The target was a squalene cyclase N-terminal domain-containing protein from a marine sediment metagenome.

Target sequence: MKALLDLLTERQRQSGMWSADHDDGHTSQDWDRFIRCRLDEFYSDNPGGGTTPERRRRELMIHIAALALAALEADDRGGLAMRT

Starting minibinder sequence: SNKLKQEKLEAKSHKKFKALLQRLLAIAAEAQAILDKGKKADPKDIEKTINKLKGIKKGAAAEAKIAHPSVKTLFKLQKVAAQQIEDLLKALQ

Structure prediction before any mutation:
């Protein structure tokens, strides 16, 4: 129940910030950079404040899953997501 | 002009997705309260919440048919989420 709802909530937040045309212009290197940014924080000694490290790592994993889904949707639309 | 029409459809579809998701989240909170009661839950509350989830599934399916391609899959996932919650509640009946 919670995992899919958390994913949908993050996708809704992201879609309020970036259009499909914006996402379609991102290459594999762009999506890799976005995901690696979250992974770098995930493995840091002190992930972002205001909560426990475990809760922040869950948020980062949700962000990563949502970014992967956005990349797949952009690929389905014929965007650049699978171009290196 | 077609680009502008697609941008307007995209914005409208995302607004509808947000609205339906907010309703689903409220229903999910109701469902969690029922699940916390377990076998002590009122059968009428279970049935009412299941009927709300059926409404979400119907709404998500309808929106998926007319949605901008950027949100079509997201509406389908809302339907899946509503079904998962419905199945949890049905297990209490």

All structures and binding effects described here were computed rather than measured, and experiments might show something different.

## Candidate 1: L24A

In the binder's first helix, L24 rested against target L5. Shortening it to alanine left predicted binding essentially unchanged, and the starting design remained the current lead. A24 made no lasting contact, but binder A81 now met target L5, which may have offset the missing leucine.

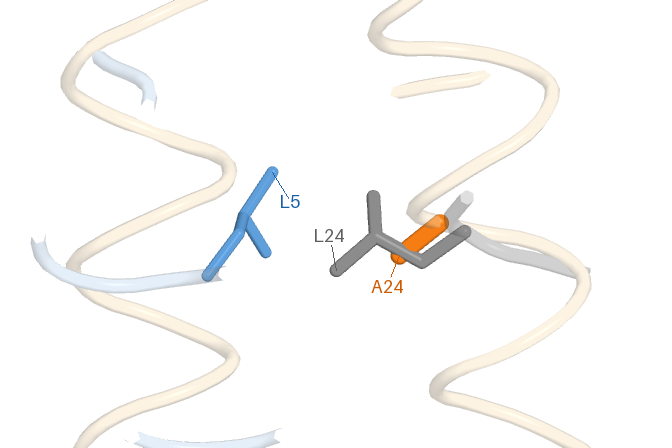
The L24A mutation beside target L5, with the old side chain in gray, the new one in orange and target residues in blue. Here and below, any dashes link polar atoms that lie close in one sampled model; the discussion ignores those that don't recur across predictions.

## Candidate 2: L25T

The neighboring binder residue, L25, also lay against target L5 and was replaced with the smaller, polar threonine. There was neither a predicted gain nor a loss. T25 had no persistent partner, while binder L21 reached target T9, suggesting that this leucine was also individually dispensable.

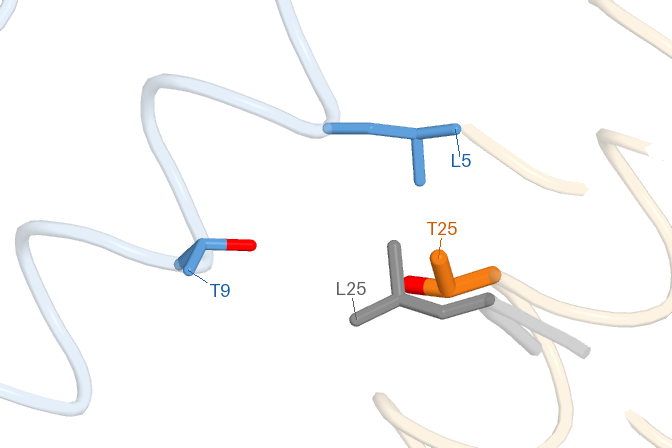
The L25T mutation with target L5 and T9.

## Candidate 3: L24K

Binder L24, in contact with target L5, was next exchanged for lysine. The result was a large predicted loss, and the complex could not be modelled reliably. Since alanine had been tolerated, the likely problem was the arrival of a long, charged side chain beside a hydrophobic surface.

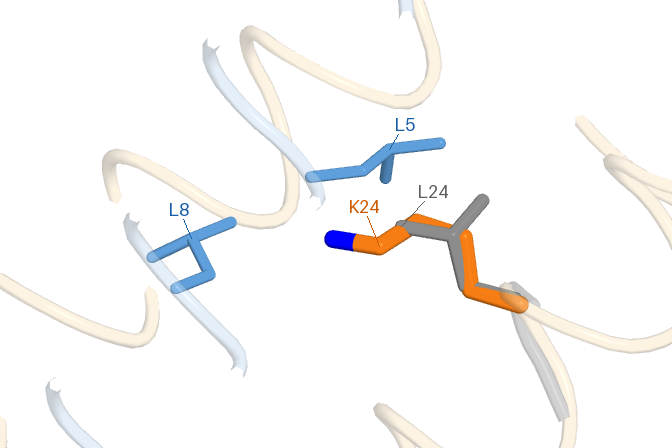
The L24K mutation with target L5 and L8.

## Candidate 4: L21V and P69W

This candidate altered binder L21, which touched target L8 and Q12 from the first helix, and binder P69, which met target R77 from the third. It was a far poorer predicted binder, with no dependable placement on the target. Valine may have been too short, or tryptophan too bulky, but the two effects could not be separated.

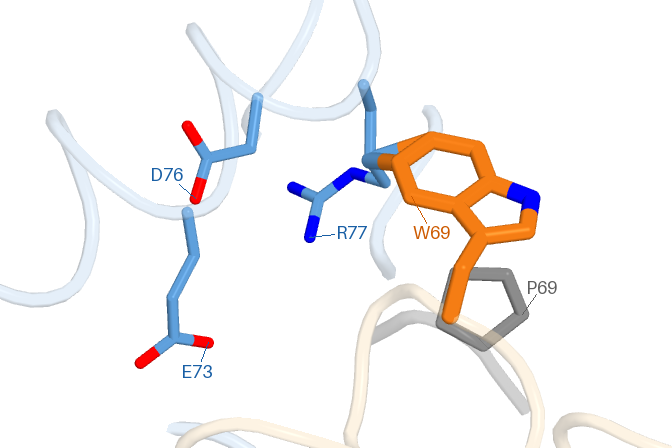
The P69W mutation with target E73, D76 and R77.

## Candidate 5: T73K and A81L

Both mutations fell in the binder's third helix, where T73 touched target E73 and A81 lay against target L4. Together they produced a large predicted loss and left the binding arrangement uncertain. Lysine could in principle have paired with the glutamate, while leucine may have crowded a site suited to alanine, although neither mutation was tested alone.

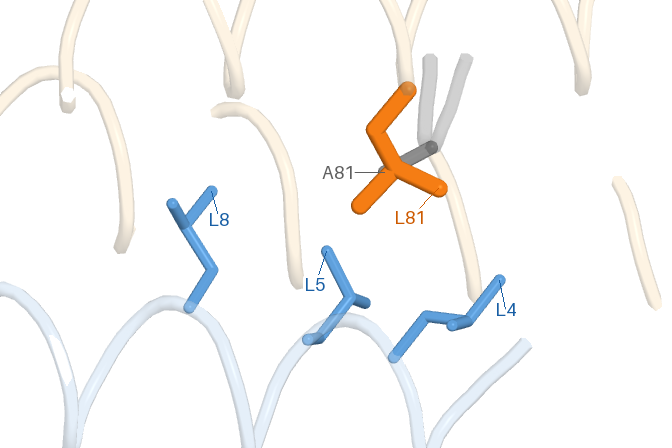
The A81L mutation with target L4, L5 and L8.

## Candidate 6: L24F

Phenylalanine replaced binder L24, bringing an aromatic ring to its contact with target L5. This was a poorer predicted binder than the current lead. F24 still touched L5, so the contacts alone did not explain the loss; the broad, rigid ring may have fitted less comfortably.

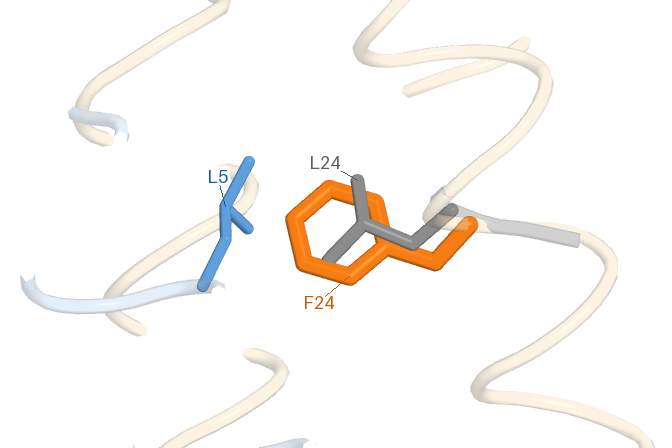
The L24F mutation next to target L5.

## Candidate 7: H14R

Binder H14, in the first helix, lay against target S15 and formed a hydrogen bond with it. With arginine there, predicted binding stayed about level. R14 remained against S15 and bonded to its backbone, so a flexible hydrogen-bond donor appeared able to stand in for histidine.

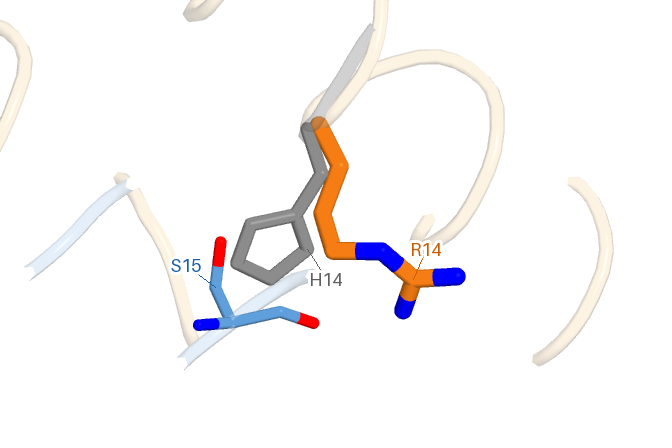
The H14R mutation next to target S15.

## Candidate 8: H14Y

The same histidine, the binder's hydrogen-bonding partner for target S15, was changed to tyrosine. A predicted loss followed. Y14 still touched S15, but its hydrogen bond went to target R11 instead. The longer aromatic side chain probably could not place its hydroxyl where S15 could use it.

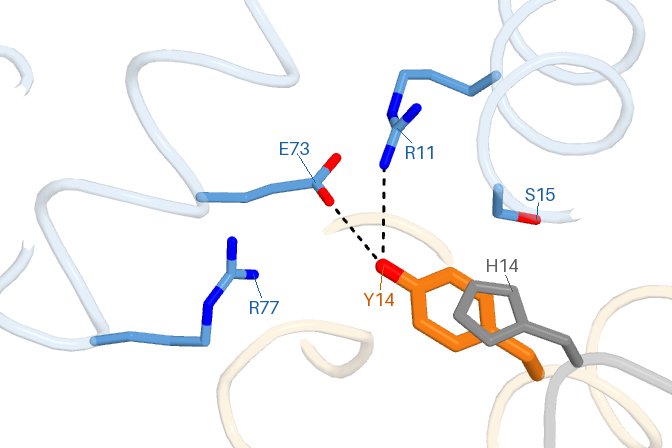
The H14Y mutation with target R11, S15, E73 and R77.

## Candidate 9: L4Q and H14Q

Glutamine was introduced twice in the binder's first helix: at L4, which had no regular target contact, and at H14, which bonded to target S15. The pair gave a predicted gain and became the current lead. Q14 lay against S15 and hydrogen-bonded to its backbone, while Q4 stayed clear of the target. A neutral amide may have suited S15, or a polar residue at position 4 may have suited the binder's surface; the gain could not be assigned to either alone.

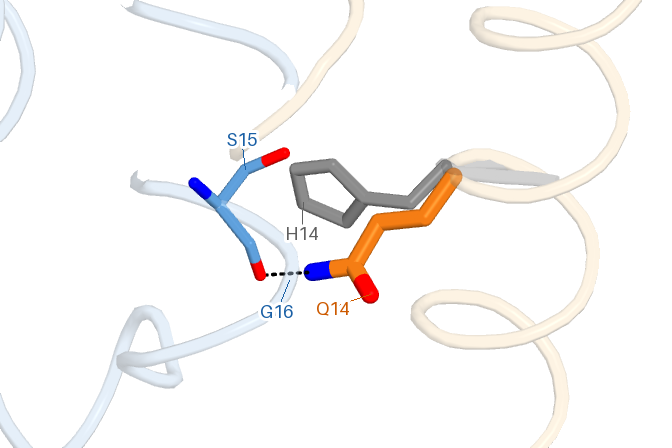
The H14Q mutation with target S15 and G16.

## Candidate 10: I85A

Binder I85, in the third helix, lay against target M1 and was trimmed to alanine. Predicted binding hardly moved, and the mutation was not kept. A85 still touched M1; binder Q32 and L88 lost contact with that residue, but binder Q84 gained a hydrogen bond to its backbone. The target's N-terminus seemed able to settle in more than one way.

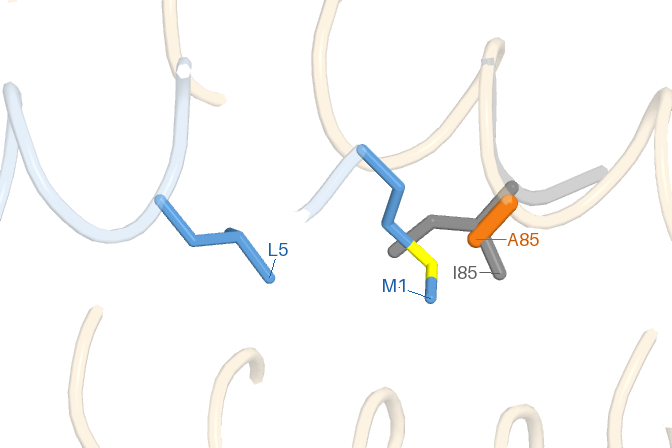
The I85A mutation with target M1 and L5.

## Candidate 11: L25F

Binder L25, against target L5, was enlarged to phenylalanine, and the candidate was a poorer predicted binder. F25 kept the L5 contact, but the third helix changed its footing. Binder S70, T73 and L77 gained contacts with target A20, E73 and L69, respectively, while binder V80 and L88 lost target L4 and M1. The ring may have tilted the binder away from the target's hydrophobic N-terminal end.

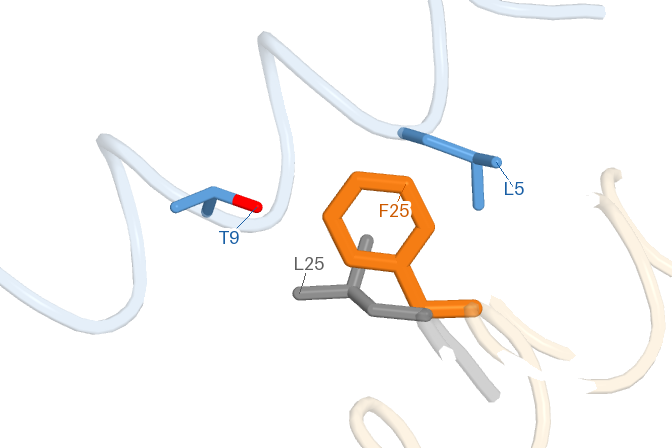
The L25F mutation with target L5 and T9.

## Candidate 12: V71Q

V71, early in the binder's third helix, had no consistent target contact. Changing it to glutamine brought a large predicted gain, and this candidate became the current lead. Q71 only grazed target S15, and binder L21 gained a contact with target T9. These small differences did not account for so large an effect, although a polar side chain may have suited the interface rim better than valine.

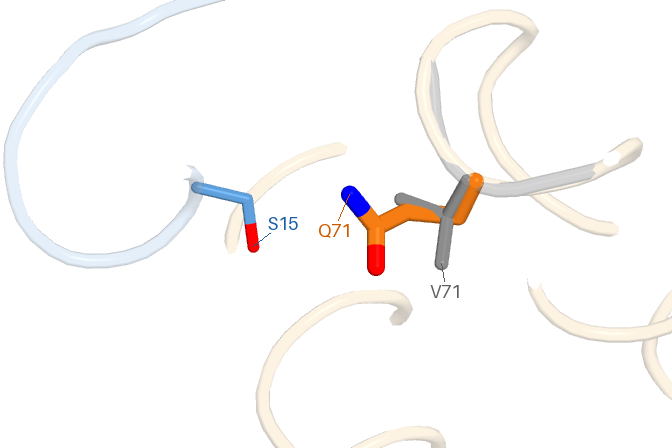
The V71Q mutation near target S15.

## Candidate 13: A60S

Serine replaced A60, which sat in the binder's second helix, away from the target. The candidate was a better predicted binder and took over as the current lead, retaining L4Q, H14Q and V71Q. S60 did not engage the target either, so any benefit was presumably indirect, perhaps through the arrangement of the binder's helices.

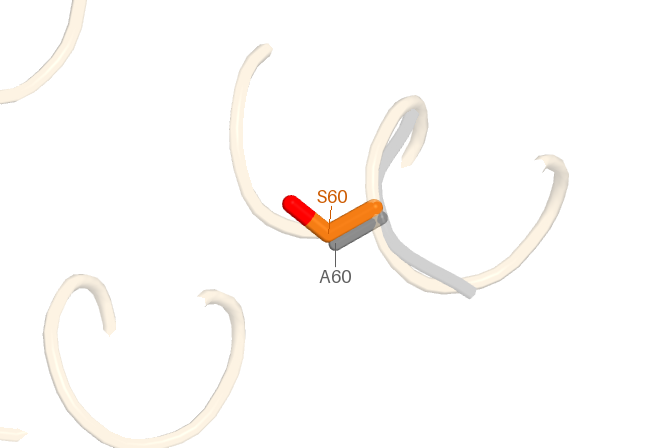
The A60S mutation, with no target residue near enough to be drawn.

## Candidate 14: E10D and L24V

Two side chains in the binder's first helix were shortened. E10 had lain against target S19 and hydrogen-bonded to the backbone of target A20, and L24 had touched target L5. The combination led to a predicted loss. D10 lost the bond and only brushed A20, while V24 scarcely reached L5. The earlier tolerance of L24A pointed toward aspartate's shorter reach as the cause, but valine, which is less favorable in helices, could also have contributed.

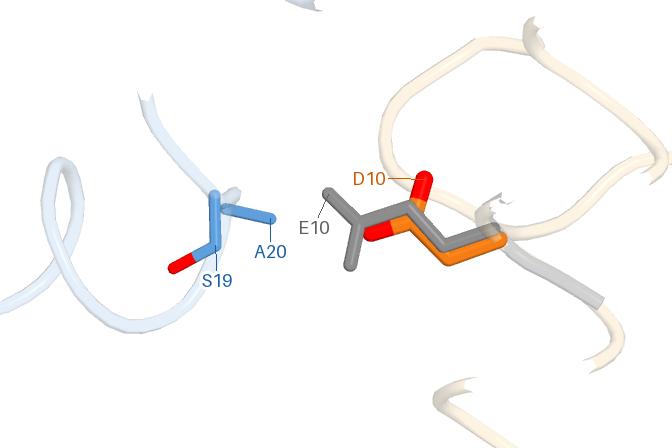
The E10D mutation with target S19 and A20.

## Candidate 15: S70D

Binder S70, near the start of the third helix, made only glancing contact with target A20, E73 and R77. Aspartate there made a much poorer predicted binder. D70 pressed against A20 and formed no salt bridge with R77. Its charge was probably unwelcome beside a nonpolar alanine and near the acidic target E73.

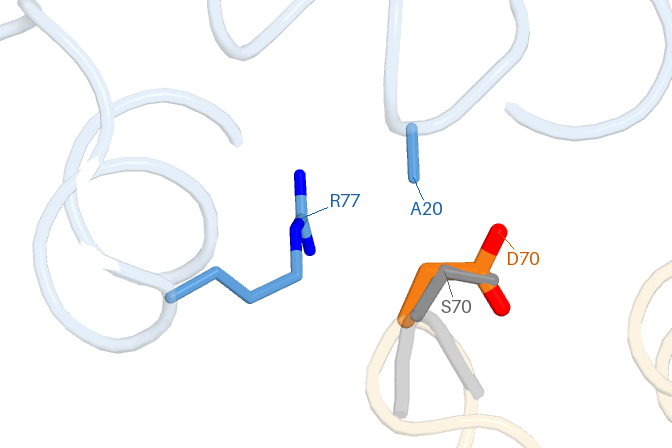
The S70D mutation with target A20 and R77.

## Candidate 16: L24I

Binder L24, resting on target L5, was swapped for its isomer isoleucine. The prediction showed no appreciable change, and the current lead stood. I24 preserved the L5 contact, consistent with a site that accepted an aliphatic residue of leucine's size more readily than a ring or a charge.

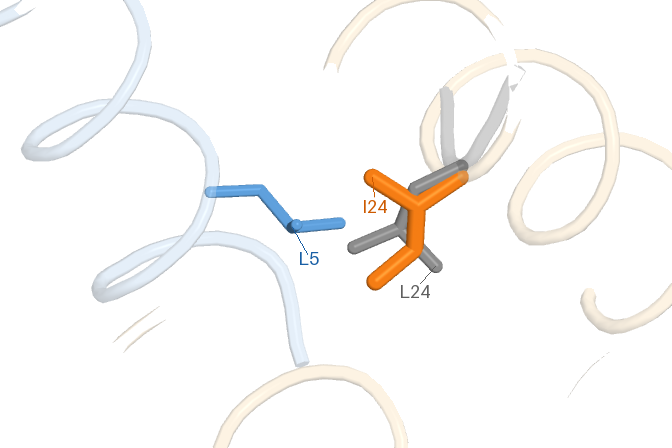
The L24I mutation next to target L5.

## Candidate 17: A81K

Binder A81, against target L4, was mutated to lysine, which resulted in a predicted loss. K81 touched target M1, L4 and L5 and hydrogen-bonded to the M1 backbone, and binder Q71 gained a bond to target S15. However, binder L21 lost target Q12, and binder V80 lost target L4. As may have happened with leucine in candidate 5, the larger side chain seemed to disturb the close fit that alanine allowed.

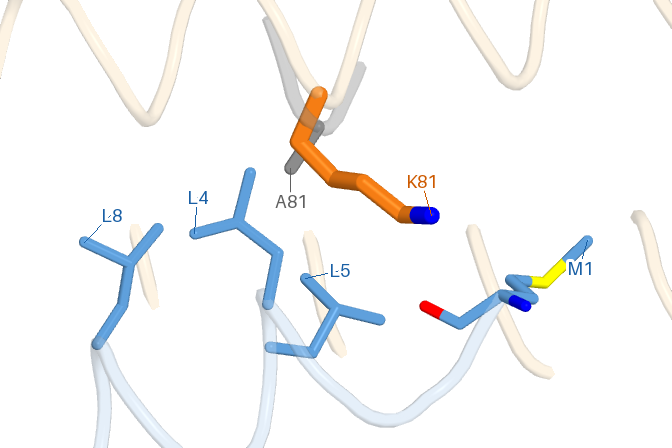
The A81K mutation with target M1, L4, L5 and L8.

## Candidate 18: H68Y

Binder H68, in the loop before the third helix, lightly touched target A20. The tyrosine variant was a poorer predicted binder and was set aside. Y68 had no stable target contact. Losing so faint an interaction explained little, and the larger ring may instead have altered the loop.

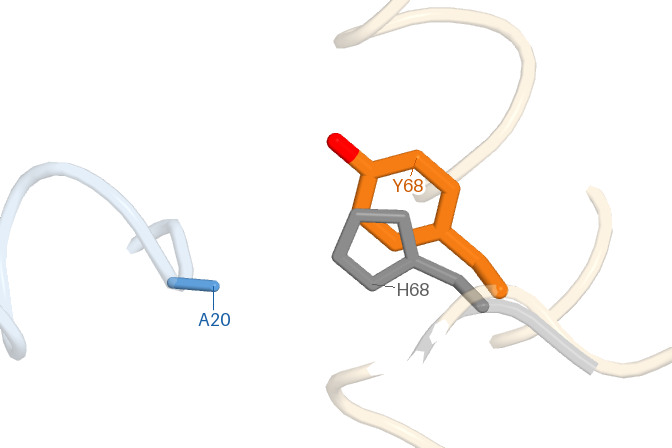
The H68Y mutation near target A20.

## The final design and the target's preferences

The best design was candidate 13, which carried L4Q, H14Q, A60S and V71Q. It was a far better predicted binder than the starting design, and its interface was modelled with confidence.

Final sequence: SNKQKQEKLEAKSQKKFKALLQRLLAIAAEAQAILDKGKKADPKDIEKTINKLKGIKKGSAAEAKIAHPSQKTLFKLQKVAAQQIEDLLKALQ

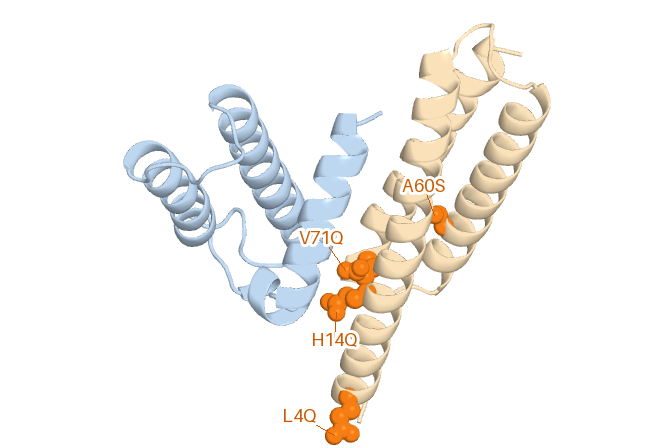
The final complex, with the target in pale blue, the binder in pale orange and side chains that differ from the start as orange spheres.

The predictions favored a hydrophobic surface, formed by the binder's first and third helices, laid along the target's N-terminal residues. Binder F17, L21 and L77 covered target L8; L24 and L25 covered target L5; V80 and A81 met target L4; and I85 and L88 met target M1. Binder F17, K18 and L21 also contacted target Q12, with L21 reaching target T9 and L74 lying against target R11. Within this surface, avoiding excess bulk seemed to matter more than keeping every contact: L24A, L25T and I85A were each tolerated, and alanine was the preferred residue tried at position 81.

At the polar end, the predictions favored side chains able to reach the target's backbone, with glutamate at binder position 10 for target A20 and a hydrogen-bond donor such as glutamine at 14 for target S15. They also favored glutamine over valine at 71, serine over alanine at 60, and retention of H68 and S70, although the contacts explained little at 60, 68 and 71. The binder substitutions they argued against were phenylalanine at 24 or 25, lysine at 24 or 81, tyrosine at 14 or 68, and aspartate at 70.